The target was Cmr5, a protein associated with the type III-B CRISPR RAMP module, from Gammaproteobacteria. The site was a mostly helical surface where nonpolar side chains lay among polar and positively charged ones, and the starting design was a 64-residue helical minibinder. All structures here were computed rather than measured, so every effect on binding is a prediction.

Target sequence: MAKKHKPAGPPKYRKDAPATQPPAAVSVSRDLPPSPSAREEPRDRGTPEQQRARFALDRIKALAEEWRNDLKTQKEFNSHASAMPFMIRANGLGQTAAFYRRKGTDHVYYRLYALLGDWLAQAERPFDGKPDLLAAITQSEQDAYLAAQIESLLFLDWVKKLASAFLAREDEADEGGVAS

Starting binder sequence: SLLEELMALYKERFPDADDDEAELFGRNLIKVDGEEDAKEKFKSMSPSGLKNLREFVRWQLENQ

Backbone model:
């Protein structure tokens, strides 16, 4: 057990805030065939549902690769992606965000927290430019907060479905998780 | 009694839960799913789903 090494300092997760895209010639698609037209970024356009789905798909596929040898973490993320919408409906976005932040940045809870924060911080979203979810929530005016809560439920519906499709699940599974 | 019924179902699933925990869980479920559907929704939740929501309720109680 010589090296139980996860940095206690700044965590090293590749997807929480990509400062720049991969080189422009390839930035269009980790999961799509490369194509010159991909530079026009159809993933930044399309209907709001398509934008949510593409963003969630890219991130879920990256998590599936990162955790390909860690089925326990896949199952835990999947289960909480199913539960998070219920918590938001029961107690609001702020308390739910605090719940998922409480175990620090080196926990699977934070990965769900950061995924939602990253989405809400995208251009034209309620927390544009503010990727830290709790900071954005505590600084927001009421209309931005309410918009973010609605947007969270719409986005997390995609996260829940795609996590179910791409990540390991518990056997009694997850149709119940969708309703929950 | 719908709330009392939900608390009883909850304590049957989690015998070590106290009344505050069971009450908050029941109130959350009624708020989200409504009085008409709450009991059916409780019975349809997977064990992992119930465990996750229990952890959330316990956290809520500790941070109120």
């Amino acid at each position: 057990m010589a090296k139980k090494h996860k940095p206690a300092g700044p965590p090293k997760y590749r997807k929480d805030a990509p400062a720049t895209q991969p080189p422009a010639a390839v930035s269009v698609s980790r999961d799509l065939p490369p194509s010159p037209s991909a530079r026009e970024e159809p993933r930044d356009r399309g209907t709001p549902e398509q934008q949510r789905a593409r963003f969630a798909l890219d991130r879920i596929k990256a998590l599936a690769e990162e955790w390909r040898n860690d089925l326990k973490t896949q199952k835990e993320f999947n289960s909480h992606a199913s539960a998070m919408p219920f918590m938001i409906r029961a107690n609001g976005l702020g308390q739910t965000a605090a719940f998922y932040r409480r175990k620090g940045t080196d926990h699977v809870y934070y990965r769900l927290y950061a995924l939602l924060g990253d989405w809400l911080a995208q251009a034209e979203r309620p927390f544009d430019g503010k990727p830290d979810l709790l900071a954005a929530i505590t600084q927001s005016e009421q209309d931005a907060y309410l918009a973010a809560q609605i947007e969270s439920l719409l986005f997390l519906d995609w996260v829940k479905k795609l996590a179910s499709a791409f990540l390991a699940r518990e056997d009694e599974a997850d149709e119940g998780g969708v309703a929950s | 009694s719908l709330l009392e019924e939900l608390m009883a179902l909850y304590k049957e699933r989690f015998p070590d839960a106290d009344d505050d925990e069971a009450e908050l869980f029941g109130r959350n479920l009624i708020k989200v799913d409504g009085e008409e559907d709450a009991k059916e929704k409780f019975k349809s939740m997977s064990p992992s789903g119930l465990k996750n929501l229990r952890e959330f309720v316990r956290w809520q109680l500790e941070n109120q």

The binder's second helix lay against the target's Phe86, Arg89 and Ala90. Its fourth helix ran from the target's Ser79 and His80, past Met87 and Asn91, to Phe99 and Arg102. Each candidate was compared with the baseline, the best design up to that point.

The first candidate combined N52V and W59I in the fourth helix. The binder's Asn52 had hydrogen-bonded to the target's Ser79 and His80, while Trp59 had covered Gln95, Ala98, Phe99 and Arg102. Predicted binding was reduced. Val52 traded the hydrogen bonds for packing against Ser79, His80 and Ala83, but Ile59 reached only Phe99, and the binder's Glu55 lost its salt bridge to Lys103. Giving up the broad tryptophan ring was a plausible cause, although the two edits could not be separated.

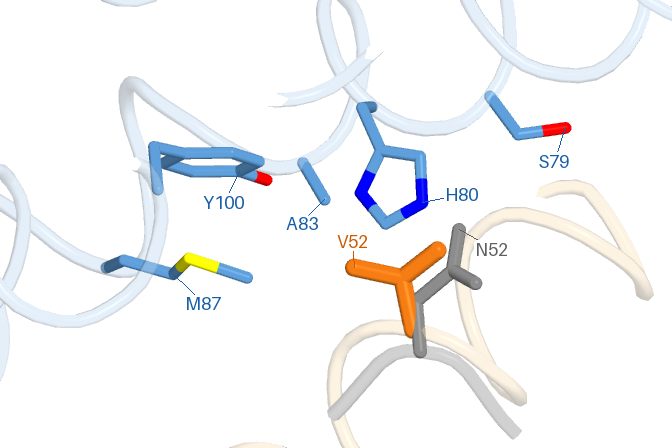
N52V is shown with the target's Ser79, His80, Ala83, Met87 and Tyr100, with the old side chain in gray, the new one in orange and target residues in blue. These views use one predicted model apiece and draw its polar contacts as dashes; a bond that most other predictions lack is treated as absent in the text.

Next came K41P, E55R and W59D together. The binder's Lys41, in the third helix, had made no stable contact with the target. Glu55 had rested on Phe99, formed salt bridges with Arg102 and Lys103, and hydrogen-bonded to Tyr109, and Trp59 had covered the patch around Phe99. This candidate was far less likely to bind, by the model, and could not be placed reliably. Any of the edits might have been responsible: proline disrupts helices, arginine would face positive charges, and aspartate offers little to a nonpolar surface.

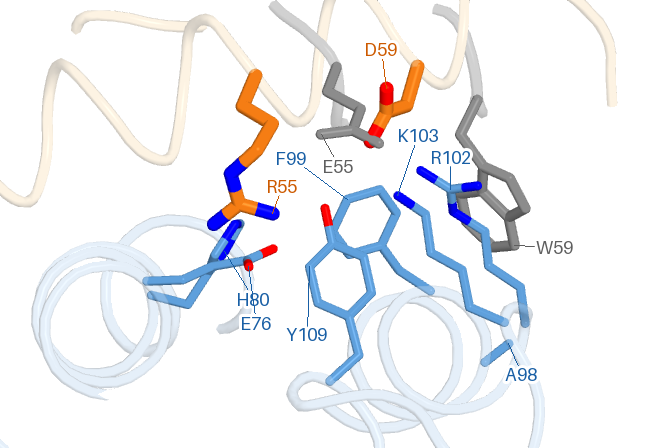
E55R and W59D are laid onto the earlier design's pose, near the target's Glu76, His80, Ala98, Phe99, Arg102, Lys103 and Tyr109.

Another candidate paired V32M with F56L. The binder's Val32 had nestled against the target's Phe86, Arg89 and Ala90, and Phe56 against Met87, Asn91 and Phe99. The pair was predicted to diminish binding sharply, and no trustworthy binding mode emerged. Methionine may have been too long for the space valine occupied, or leucine too small to replace the ring.

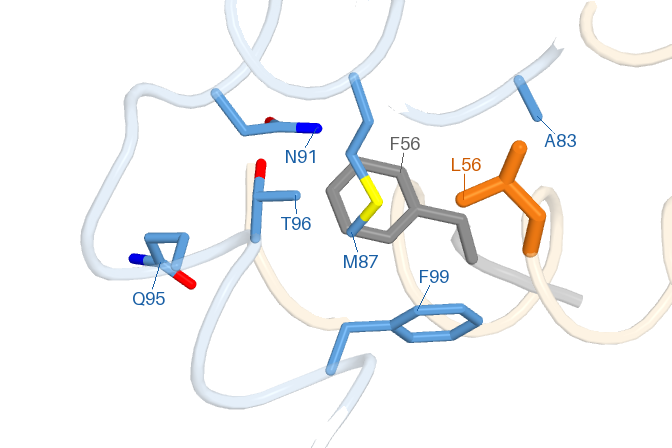
F56L is shown with the target's Ala83, Met87, Asn91, Gln95, Thr96 and Phe99.

The single edit W59Y put a different aromatic ring where tryptophan had touched the target's Gln95, Ala98, Phe99 and Arg102. It underperformed in silico. Tyr59 kept the rest of that patch but did not reach Gln95, so the smaller ring probably covered the surface less completely.

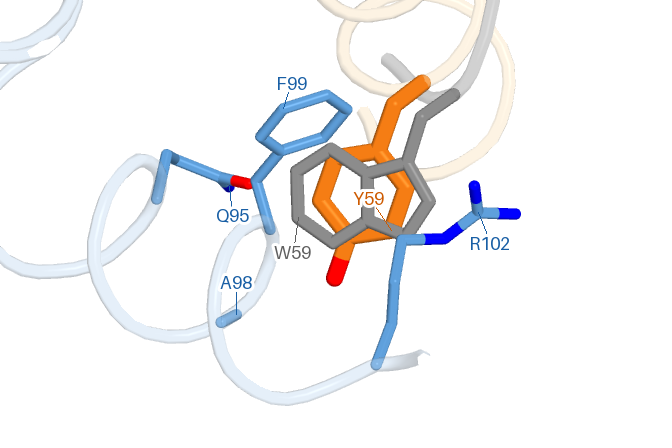
W59Y is shown with the target's Gln95, Ala98, Phe99 and Arg102.

W59S replaced the same tryptophan, spanning the target's Gln95 to Arg102, with a small polar residue. Predicted binding was greatly reduced, and the model found no convincing placement. Serine presumably left Phe99 and its neighbors uncovered. Its much steeper cost, compared with tyrosine, suggested that this position needed a large side chain.

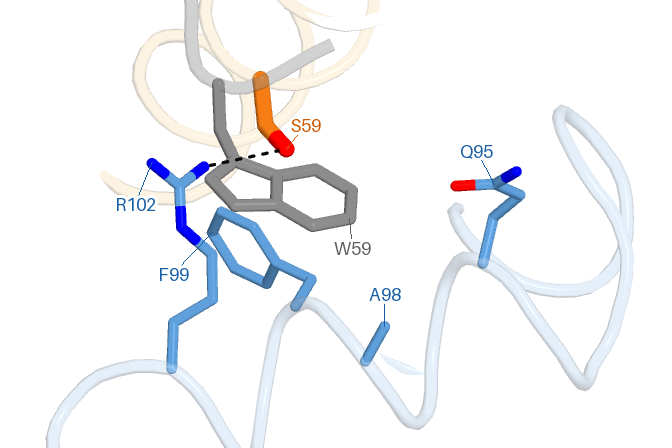
W59S is shown with the target's Gln95, Ala98, Phe99 and Arg102.

The following candidate carried G49I, L53I and W59Y. The binder's Gly49 had made no lasting contact, Leu53 had touched the target's Phe86 and Met87, and Trp59 had lain over the Phe99 patch. This combination outperformed the baseline in silico by a wide margin and replaced it, with all three edits carried forward.

Ile49 now packed against Ser82 and Ala83, Ile53 touched Phe86, and Tyr59 lay on Ala98, Phe99 and Arg102. The binder's Met45 also reached Phe86, and Asn52 gained a hydrogen bond to the backbone of Ser79. Since W59Y alone had been unfavorable, the gain probably came from the other edits or from the combination. Ile49 was an appealing explanation, because it added nonpolar surface where glycine had no side chain and suits a helix better, but it was never tested alone.

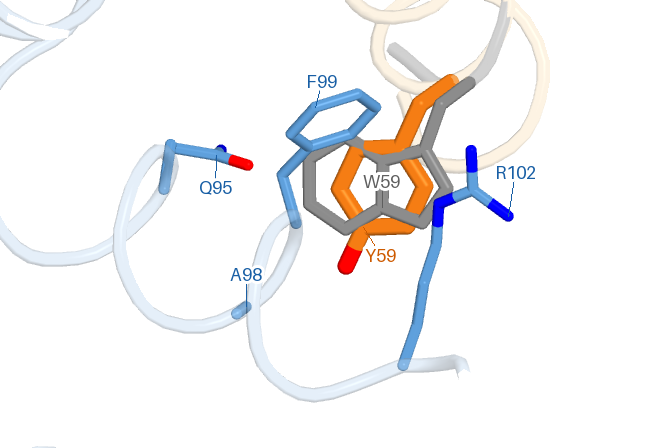
W59Y is shown beside the target's Gln95, Ala98, Phe99 and Arg102.

On this baseline, Q60Y replaced a binder glutamine that had hydrogen-bonded to the target's Asn91. The edit was predicted to diminish binding severely, leaving no dependable model of the complex. A rigid, bulky ring may have been hard to accommodate beside Asn91, though without a reliable structure that remained a guess.

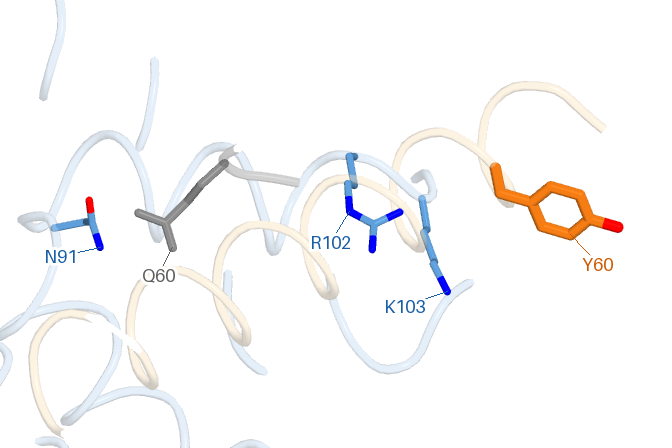
Q60Y is laid onto the earlier design's pose, with the target's Asn91, Arg102 and Lys103.

I53V shortened by one carbon the binder side chain that had rested on the target's Phe86. The candidate fell far behind the baseline in silico. Val53 still touched Phe86, but the binder shifted on the target. The extra length of isoleucine may have helped seat the helix, a reminder that keeping a contact does not guarantee keeping the fit.

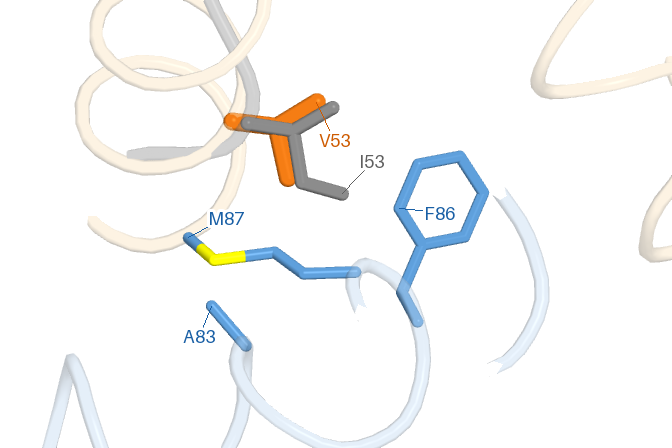
I53V is shown with the target's Ala83, Phe86 and Met87.

In the second helix, N28M changed an asparagine that had lain against the target's Phe86 and Ala90. Predicted binding was improved, and Met28 became part of the baseline. It touched the same residues, so the benefit likely lay in the quality of the packing: a flexible, nonpolar chain can mold itself to a phenyl ring and a methyl group better than a polar amide can.

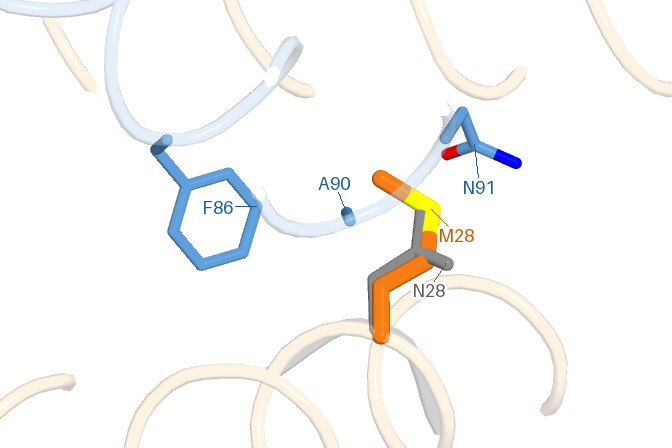
N28M is shown with the target's Phe86, Ala90 and Asn91.

M28L then exchanged that methionine, on the target's Phe86 and Ala90, for another nonpolar residue. By the model, this candidate was much less likely to bind. Leu28 kept both partners, and the binder's Gln60 gained a hydrogen bond to Asn91, but Lys31 no longer packed on Ala90, nor Phe56 on Thr96. These changes hardly explained so large a drop. Perhaps branched leucine fitted less well than slender methionine, in which case nonpolar character alone was not enough.

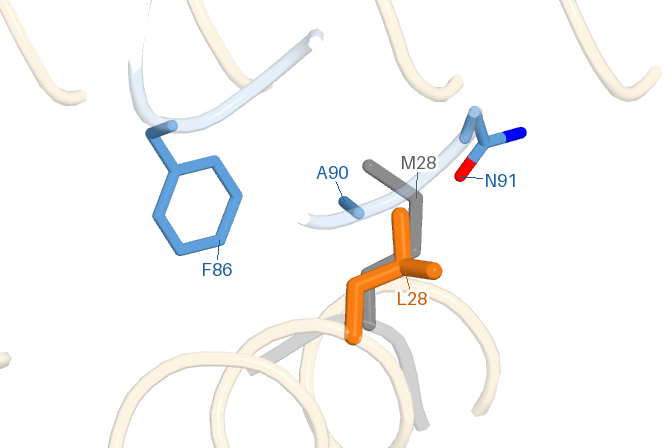
M28L is shown with the target's Phe86, Ala90 and Asn91.

E55Q removed the charge from the binder glutamate that had paired with the target's Arg102 and Lys103 while contacting Phe99 and Tyr109. Predicted binding was essentially unchanged, and the baseline kept Glu55. Gln55 lost the salt bridges but preserved the packing on Phe99 and the hydrogen bond to Tyr109. The charge pairs apparently added little, as is common when they are exposed to water.

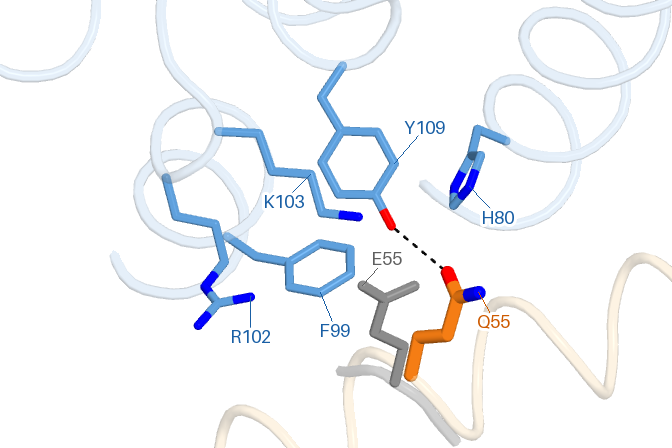
E55Q is shown with the target's His80, Phe99, Arg102, Lys103 and Tyr109.

P47K and F56L were tried together. The binder's Pro47, early in the fourth helix, had only grazed the target's Glu172, while Phe56 had contacted Met87, Asn91, Thr96 and Phe99 in this baseline. The candidate underperformed heavily in silico. Lys47 found no consistent partner, and Leu56 kept Met87 and Phe99 but lost Asn91 and Thr96, although the binder's Gln60 gained a hydrogen bond to Asn91. A less well filled space at position 56 seemed the likelier cause, but losing the proline could also have mattered.

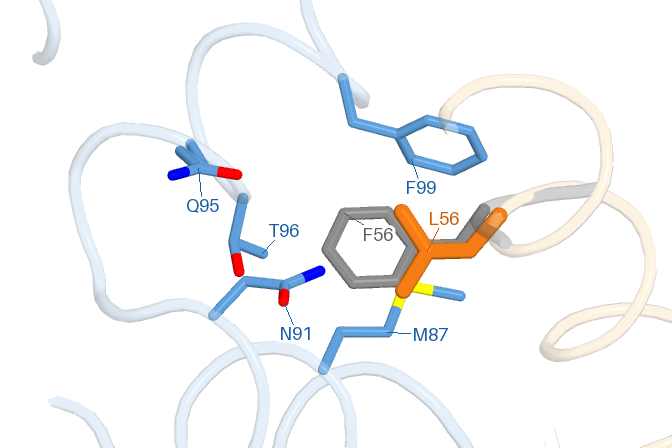
F56L is shown with the target's Met87, Asn91, Gln95, Thr96 and Phe99.

Another candidate joined N52I with Q60S. The binder's Asn52 had hydrogen-bonded to the target's Ser79 and His80, and Gln60, in this baseline, to Gln95. The pair was predicted to boost binding, and both edits were carried forward. Ile52 packed against Ser79, His80 and Ala83, while Ser60 hydrogen-bonded to Asn91. Nearby, the binder's Ile49 moved from Ser82 and Ala83 to Ser79, Tyr59 regained a contact with Ala98, and Phe56 lost Thr96.

Nonpolar packing may have served position 52 as well as hydrogen bonds, or better, and a compact hydroxyl may have suited Asn91. Neither edit could be credited alone. The result also supported the suspicion that W59I, rather than the similar N52V, had hurt the first candidate.

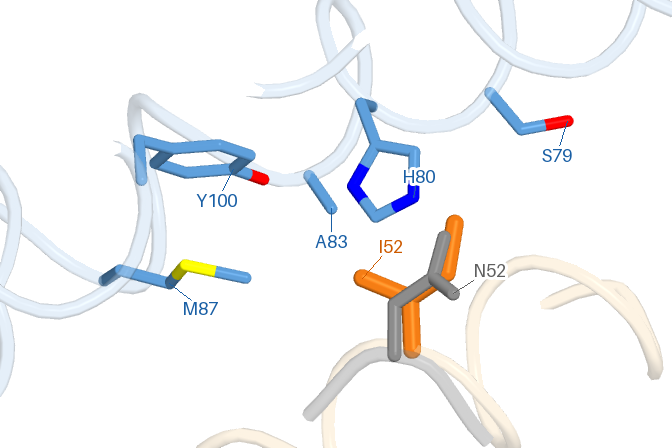
N52I is shown with the target's Ser79, His80, Ala83, Met87 and Tyr100.

S60F placed a phenyl ring where the binder's serine had hydrogen-bonded to the target's Asn91. This was predicted to diminish binding. Phe60 packed against Asn91 and Gln95 but could not hydrogen-bond to either. Together with Q60Y, it suggested that these polar amides were poorly matched by a bulky aromatic neighbor.

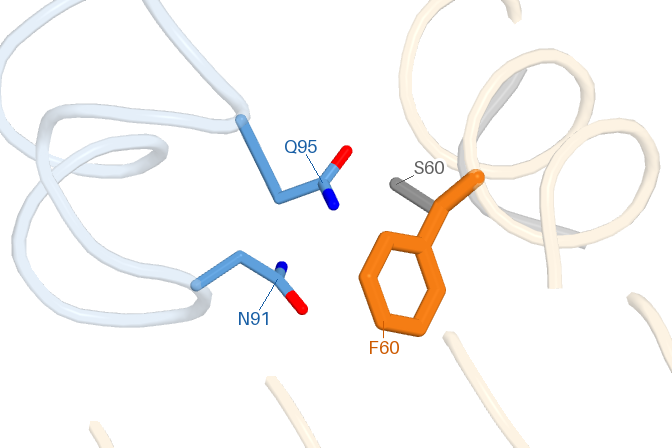
S60F is shown with the target's Asn91 and Gln95.

P47Y was then combined with F56L. The binder's Pro47 had touched the target's Glu172, and Phe56 had sat against Met87, Asn91 and Phe99. Predicted binding dropped steeply, and the binder's position on the target became uncertain. Every candidate containing F56L had fared much worse than its baseline, which pointed to a need for the ring, although a second edit had always accompanied it.

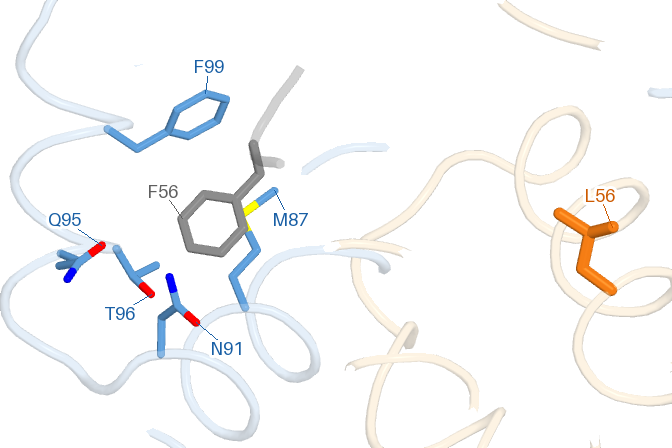
F56L is laid onto the earlier design's pose, with the target's Met87, Asn91, Gln95, Thr96 and Phe99.

The best design overall carried N28M, G49I, N52I, L53I, W59Y and Q60S. Its interface was modeled with confidence, and its predicted binding was far better than that of the starting design.

Final binder sequence: SLLEELMALYKERFPDADDDEAELFGRMLIKVDGEEDAKEKFKSMSPSILKIIREFVRYSLENQ

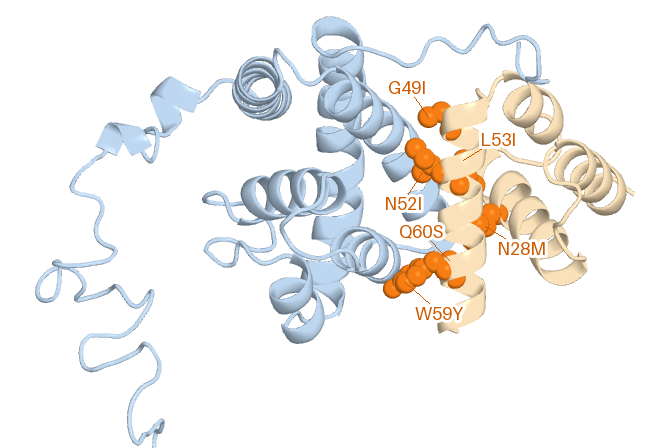
The whole final complex is shown with the target in pale blue, the binder in pale orange and the side chains that differ from the start as orange spheres.

Taken together, the predictions favored well-fitted nonpolar packing around the target's Phe86 and Phe99. Phe86 was surrounded by the binder's Met28, Leu29, Val32, Met45 and Ile53, with Lys31 hydrogen-bonding to the backbone of nearby Ala90. Shape mattered there: methionine was preferred to asparagine or leucine at 28, and isoleucine to valine at 53. Around Phe99, the predictions favored aromatic binder residues, with phenylalanine at 56 and tryptophan or tyrosine at 59. Isoleucines at 49 and 52 appeared to suit the target's Ser79 to Ala83 stretch, though each arrived with other edits.

At the polar margins, the model favored serine or glutamine at binder position 60, beside the target's Asn91, and accepted glutamate or glutamine at 55, beside Tyr109. The clearest things to avoid were a small polar residue at 59, an aromatic ring at 60, leucine at 28, valine at 53 and, with less certainty, leucine at 56.